Side-chain swaps in a nanobody against ClgR

The target is the transcriptional regulator ClgR.

Target sequence: MILVRQEIGDVLRDLRLQKGKTLRQVAGRASVALGYLSEVERGQKEASSEILAAVADALDVPISSIMREVGDRISVLEGLQTFPDVVPDDLASLGGDYAQPELSLR

Starting nanobody, numbered sequentially along the chain: QLQLVESGGGLVQAGGSMRLSCAASGSISDYVFGWHRQAPGKQRELVAAIDEEATYYDDSVKGRFTISRDNTKNTVYLQMNSLKVEDTAVYYCARLKGGTYSSGAYWGQGTQVTVSS

Here is the predicted structure of the unmutated complex.
Amino acid sequence: MILVRQEIGDVLRDLRLQKGKTLRQVAGRASVALGYLSEVERGQKEASSEILAAVADALDVPISSIMREVGDRISVLEGLQTFPDVVPDDLASLGGDYAQPELSLR
Amino acid sequence: QLQLVESGGGLVQAGGSMRLSCAASGSISDYVFGWHRQAPGKQRELVAAIDEEATYYDDSVKGRFTISRDNTKNTVYLQMNSLKVEDTAVYYCARLKGGTYSSGAYWGQGTQVTVSS
Repeated sequence: MILVRQEIGDVLRDLRLQKGKTLRQVAGRASVALGYLSEVERGQKEASSEILAAVADALDVPISSIMREVGDRISVLEGLQTFPDVVPDDLASLGGDYAQPELSLR
Repeated sequence: QLQLVESGGGLVQAGGSMRLSCAASGSISDYVFGWHRQAPGKQRELVAAIDEEATYYDDSVKGRFTISRDNTKNTVYLQMNSLKVEDTAVYYCARLKGGTYSSGAYWGQGTQVTVSS
């Protein structure tokens, strides 16, 4: 089962450690309780929109970057899920409909 | 001034294991520590980080490396298992001053890890 709160927590923890910030530093700057932020990072609490915004600001990252990374991780997990045997075949048989046209258009 | 001394590096066969140690001259509580590595001709990259409650690993080492700490010895460790030739690098311990690994951090002198095929 894919738990969105777990993936959000994992991203926040990873970003915080990549930036070399302690829980205390981020919690203090975001004006959230240290124990609450710890539970959010461990996927034990759902972070509200206000909490996500405050933590993103404390980490000096755009909230869009956080949500994009969460989406990317969830997408990988969705690819690992066990599906009925026919679903991947549908994508292969409809490859033109789901495949990227080729090269980047960007 | 804080001193960080890495040890435990050397030559190891692919598939082998090695443990690096980073001894700090002061308390490691309330700080984030990171292990970084720099392969020849490449930029230094974060491999793993640890604070009092959480760990982080780069995707290239997840499941193979374990970072840990011992506050009574003021030491941070990196246990490296299932080593690959691409893990060959100079490994550095760092205590972060706040913000980024590239700015204001205290760095050790590094320890060479060489993985032979």

Every gain, loss and tie described here, like every structure, is computed rather than measured.

1. Benchmarked against the starting design, which serves as the reference until a variant beats it, p.Asp30Gly ranks lower for predicted binding. Asp30, in the binder's CDR1 loop, forms a salt bridge with target Arg24. Glycine has no side chain to pair with that positive charge, and the variant cannot be placed reliably on the target. The missing charge pair is a likely cause, though a more flexible loop could also contribute. Asp30 stays.

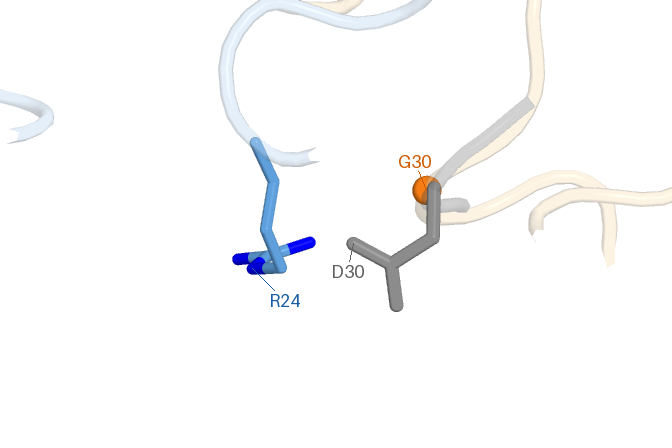
The p.Asp30Gly variant laid onto the earlier pose near target Arg24, with the old side chain gray, the new residue orange and the target's residues blue. Only one of the repeated predictions is pictured each time, with dashes for its possible hydrogen bonds; the description keeps to bonds found in a majority of the models.

2. The p.Ala54Asn swap is predicted to leave the binder less able to bind ClgR. Ala54, in CDR2, rests its methyl group against target Arg13, whereas the asparagine variant yields no dependable model of the complex. A larger, polar side chain may be hard to fit this close to the target helix. The reference is unchanged.

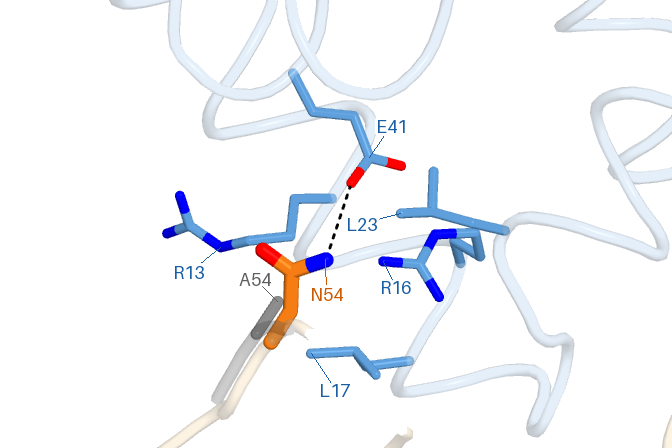
The p.Ala54Asn site with target Arg13, Arg16, Leu17, Leu23 and Glu41.

3. When p.Glu53Asn is applied, binding is expected to persist about unchanged. Glu53 of CDR2 lies against target Leu23, while the shorter, neutral asparagine finds no lasting partner. Leucine offers a carboxylate nothing to pair with, so the tie suggests that neither the charge nor this contact adds much. With no advantage to the swap, the reference keeps Glu53.

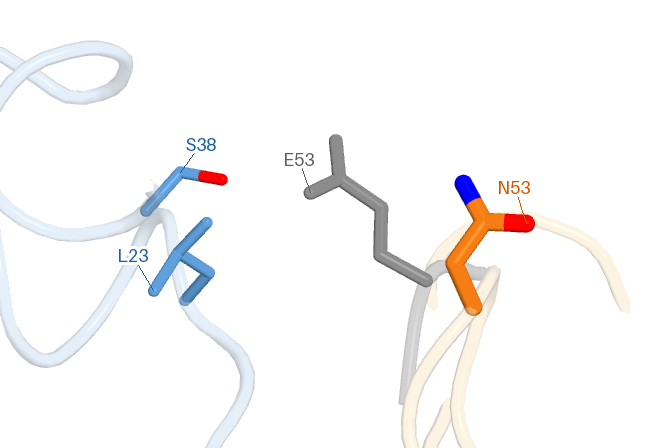
The p.Glu53Asn site with target Leu23 and Ser38.

4. The p.Leu96Asn swap greatly improves predicted binding. Leu96, in CDR3, sits against Gly20 in a target loop. Asparagine keeps that contact and adds a hydrogen bond to the Gly20 backbone, whose exposed polar atoms plausibly suit a compact amide better than a hydrocarbon. The binder also shifts on the target, bringing its Tyr101 against target Arg29, so the benefit may extend beyond the new bond. This variant becomes the reference.

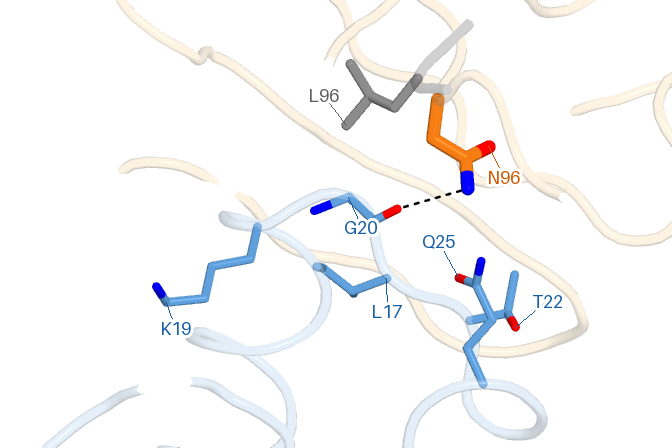
The p.Leu96Asn site among target Leu17, Lys19, Gly20, Thr22 and Gln25.

5. Compared with that new reference, p.Asp51Glu ranks higher for predicted binding. Asp51 of CDR2 forms a salt bridge with target Arg16 and touches Leu17. Glutamate, longer by a methylene group, preserves the bridge but now lies against target Thr22 and hydrogen-bonds to the backbone of Leu23. The extra reach seems to outweigh what is given up, including the packing of binder Asn96 against target Gly20. Glu51 is carried forward alongside Asn96.

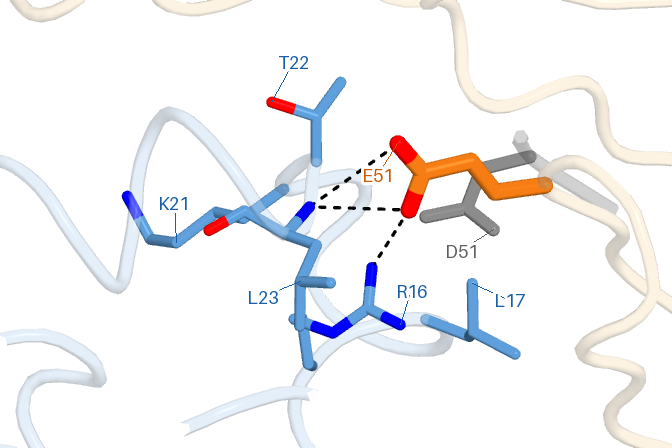
The p.Asp51Glu site with target Arg16, Leu17, Lys21, Thr22 and Leu23.

6. The p.Thr100Arg swap is expected to leave the binder far less able to engage its target. Thr100, in CDR3, only grazes target Gln25 and Arg29, and with arginine there the complex has no trustworthy arrangement. A long, positive side chain may be crowded here, or repelled by target arginines such as Arg29. Light contact does not mean that a position accepts any residue, and Thr100 stays.

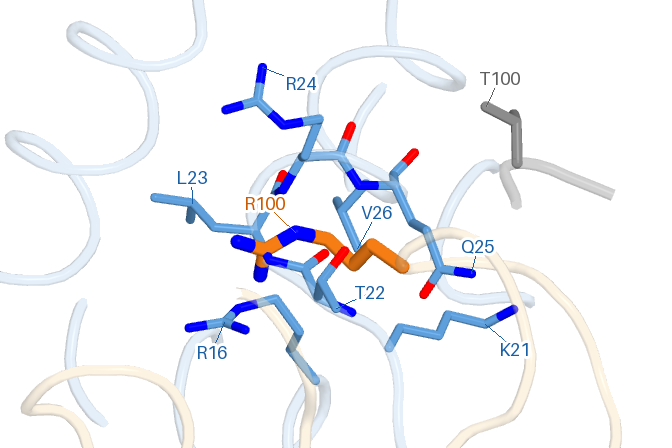
The p.Thr100Arg variant laid onto the earlier pose, with target Arg16 and the stretch from Lys21 to Val26.

7. With p.Ala49Val applied, the modelled hold on the target weakens sharply. Both alanine and valine at this CDR2 position touch target Leu17, but with valine the binder shifts and its Val32 loses contact with that same leucine. The branched side chain may act as a wedge where a methyl group fits neatly, so more hydrophobic bulk need not mean better packing. The reference retains Ala49.

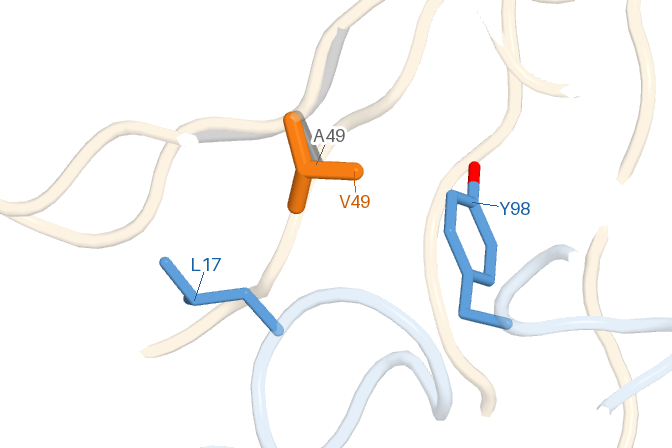
The p.Ala49Val site, with the old binder laid onto the new pose beside target Leu17 and Tyr98.

8. The p.Tyr56Arg swap is predicted to impair binding severely. Tyr56 of CDR2 lies across Asp14, Leu17 and Gln18 on a target helix and hydrogen-bonds to Gln18. No convincing placement emerges for the arginine variant. Although arginine could in principle pair with Asp14, its flexible, charged chain is probably a poor substitute for a broad ring covering the helix surface. Tyr56 is kept.

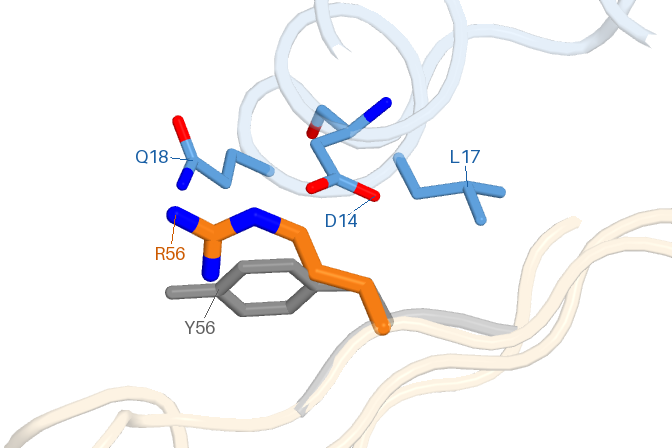
The p.Tyr56Arg variant laid onto the earlier pose, with target Asp14, Leu17 and Gln18.

9. Set against the reference, p.Ser102Arg ranks far lower for computed binding. Ser102, in CDR3, merely brushes target Gln25, whereas arginine forms a salt bridge with target Asp60. Binder Glu51 and Tyr101 also gain contacts, with target Leu23 and Lys19 respectively, while binder Ala49 parts from target Leu17. That loss may matter, but the contacts alone do not explain so large a drop. The swap is dropped.

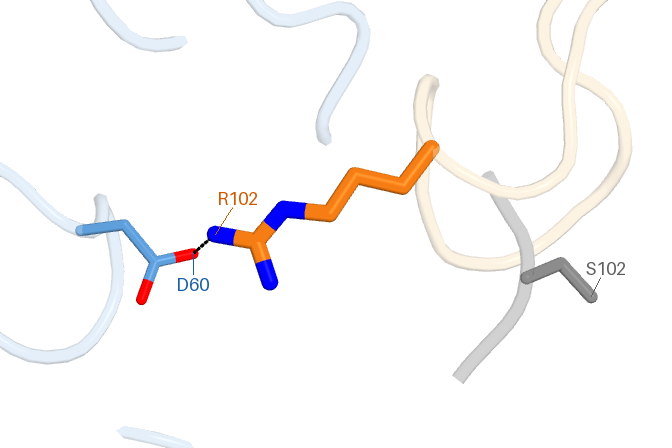
The p.Ser102Arg site, with the old binder laid onto the new pose near target Asp60.

10. The p.Asn96Tyr variant is predicted to be much less capable of binding ClgR. In the current reference, binder Asn96 makes only glancing contact with target Gly20, Thr22 and Gln25. With tyrosine, the binder's position on the target becomes uncertain. Since asparagine also outranks leucine in round 4, a reasonable inference is that the space beside this target loop suits a small polar group and cannot easily take a ring. Asn96 remains.

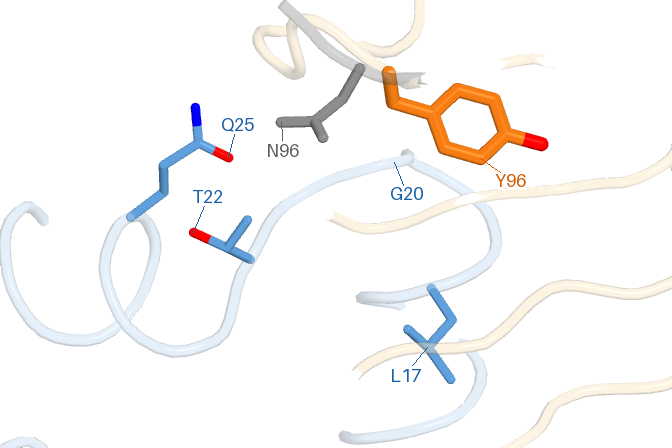
The p.Asn96Tyr variant laid onto the earlier pose, with target Leu17, Gly20, Thr22 and Gln25.

11. When p.Gly99Asn is introduced, binding is expected to strengthen. Gly99 of CDR3 hydrogen-bonds through its backbone to target Gln25, yet its replacement has no persistent contact with the target. The gains appear in its neighbours: the backbone of binder Thr100 now bonds to Gln25, and binder Tyr101 settles against target Lys21 and Gln25. Asparagine allows fewer backbone shapes than glycine, so it may help by favoring a useful loop conformation. Asn99 joins Glu51 and Asn96 in the reference.

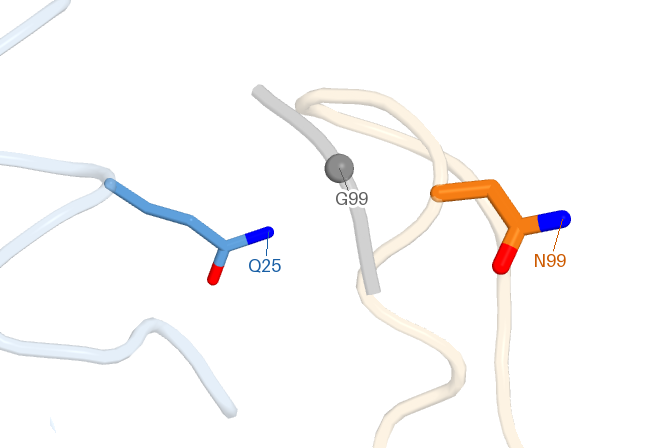
The p.Gly99Asn site with target Gln25.

12. The p.Ser102Tyr swap impairs predicted binding. Binder Ser102 now lightly touches target Lys21, while tyrosine lies against target Arg29 and hydrogen-bonds to both Arg29 and Asp60. These contacts look favorable and do not account for the decline. Together with round 9, the result suggests that a large side chain here carries a cost, perhaps in loop strain or in displacing water from charged groups. Ser102 stays.

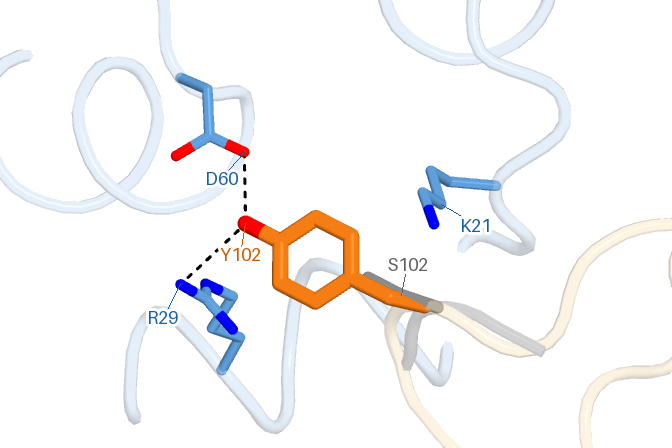
The p.Ser102Tyr site with target Lys21, Arg29 and Asp60.

13. Benchmarked against the reference, p.Asn96His ranks far lower for modelled binding. Where binder Asn96 skims target Gly20, Thr22 and Gln25, histidine presses against Gly20 and the binder moves on the target. Histidine can form hydrogen bonds too, so polarity alone appears insufficient. Leucine, tyrosine and histidine are all bulkier than asparagine and all fare much worse, which points to size as a constraint. The reference keeps Asn96.

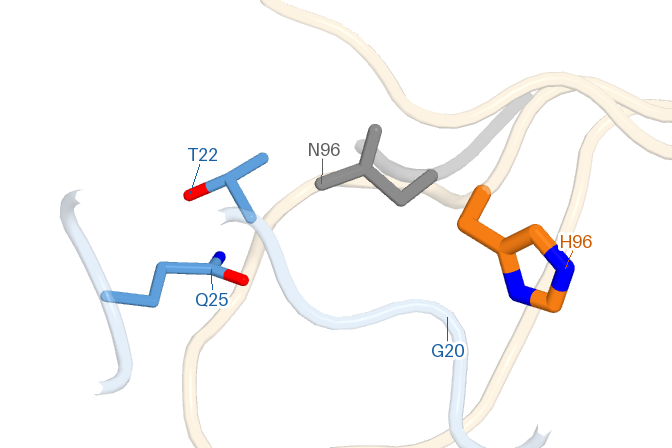
The p.Asn96His site with target Gly20, Thr22 and Gln25.

14. The p.Tyr56Leu swap is computed to leave the binder less able to hold the target. Leucine still covers target Asp14, Leu17 and Gln18, but it cannot make tyrosine's hydrogen bond to Gln18. Nearby, binder Ala49 loses target Leu17, and the backbone of binder Thr55 loses its bond to target Arg13. The penalty is milder than for arginine in round 8, suggesting that hydrophobic coverage does part of tyrosine's job. Tyr56 is retained.

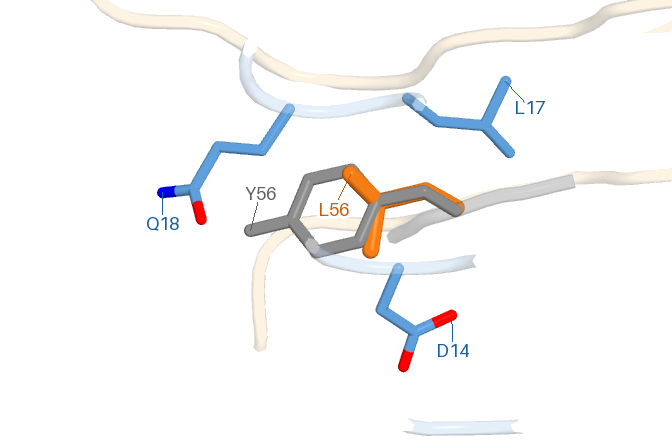
The p.Tyr56Leu site with target Asp14, Leu17 and Gln18.

15. Once p.Thr55Asn is applied, predicted binding weakens greatly. Thr55 of CDR2 uses its backbone to hydrogen-bond to target Arg13. Asparagine loses that bond and only skirts target Arg13, Asp14 and Leu17, and a new contact between binder Tyr101 and target Val26 does not compensate. Threonine's branched side chain may hold the backbone in a bonding orientation, which would explain how a side-chain swap removes a main-chain interaction. Thr55 stays.

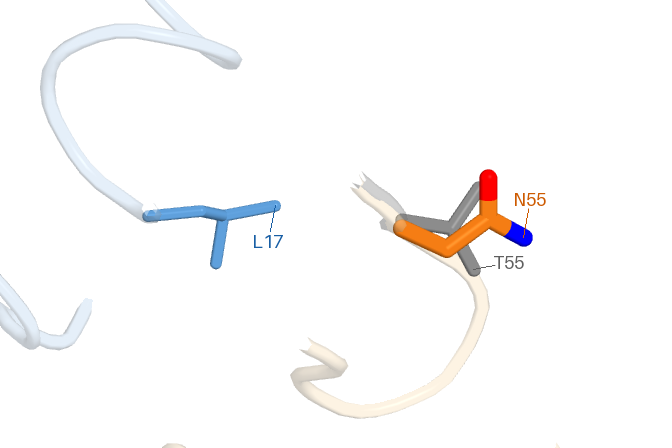
The p.Thr55Asn site with target Leu17.

16. The p.Ala54Ile swap is expected to impair binding heavily. Isoleucine touches target Arg13 as alanine does, but binder Ala49 separates from target Leu17 and the backbone bond from binder Thr55 to Arg13 disappears. Polar asparagine in round 2 and hydrophobic isoleucine both lose to alanine, so the likely problem is bulk that pushes CDR2 away from the helix. Ala54 remains in the reference.

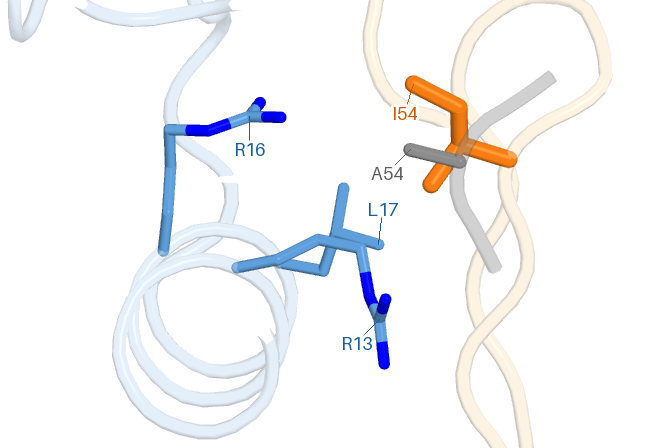
The p.Ala54Ile site with target Arg13, Arg16 and Leu17.

The best design in the series is p.Asp51Glu+p.Leu96Asn+p.Gly99Asn. It ranks far above the starting nanobody for predicted binding, and its interface is modelled with confidence.

Final sequence: QLQLVESGGGLVQAGGSMRLSCAASGSISDYVFGWHRQAPGKQRELVAAIEEEATYYDDSVKGRFTISRDNTKNTVYLQMNSLKVEDTAVYYCARNKGNTYSSGAYWGQGTQVTVSS

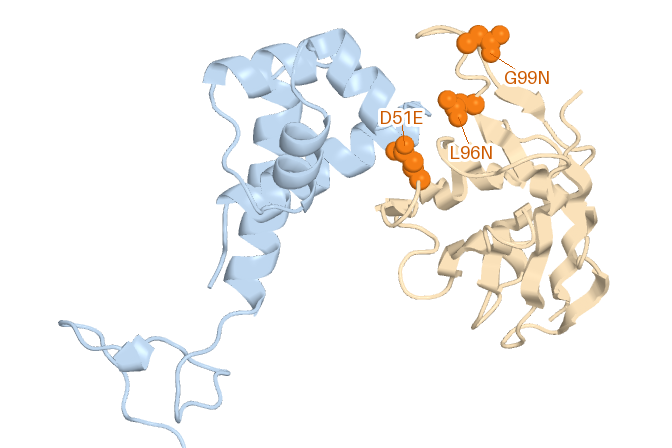
The whole final complex, with the target pale blue, the binder pale orange and the side chains that differ from the start as orange spheres.

The predictions favor a binder that fits closely around target Leu17 and the loop that follows it. Binder Val32, Ala49 and Tyr56 share that leucine, with Val32 also spanning target Gly20 to Thr22 and framework Leu46 meeting target Gln18. Binder position 56 does best with an aromatic ring that can also hydrogen-bond to Gln18. Position 51 favors an acid long enough to pair with target Arg16 while reaching the Leu23 backbone. Around them, the preferred binder residues are small alanines at 49 and 54, and threonine at 55, whose backbone bonds to target Arg13. Aspartate is favored over glycine at binder position 30, although its starting salt bridge is not among the final contacts, while position 53 accepts glutamate or asparagine about equally.

In CDR3, the predictions favor a compact amide at 96 and asparagine over glycine at 99, though neither makes much direct contact in the final model. Their neighbours carry this part of the interface: the Thr100 backbone bonds to target Gln25, and Tyr101 lies against target Lys21, Gln25 and Arg29, with hydrogen bonds to Lys21 and the Ala58 backbone. The changes they disfavor in the binder are extra bulk at 49, 54, 96 or 102, arginine at 56 or 100, and swaps that loosen the fit of CDR2 against target Arg13 and Leu17, even when these bring attractive new contacts elsewhere.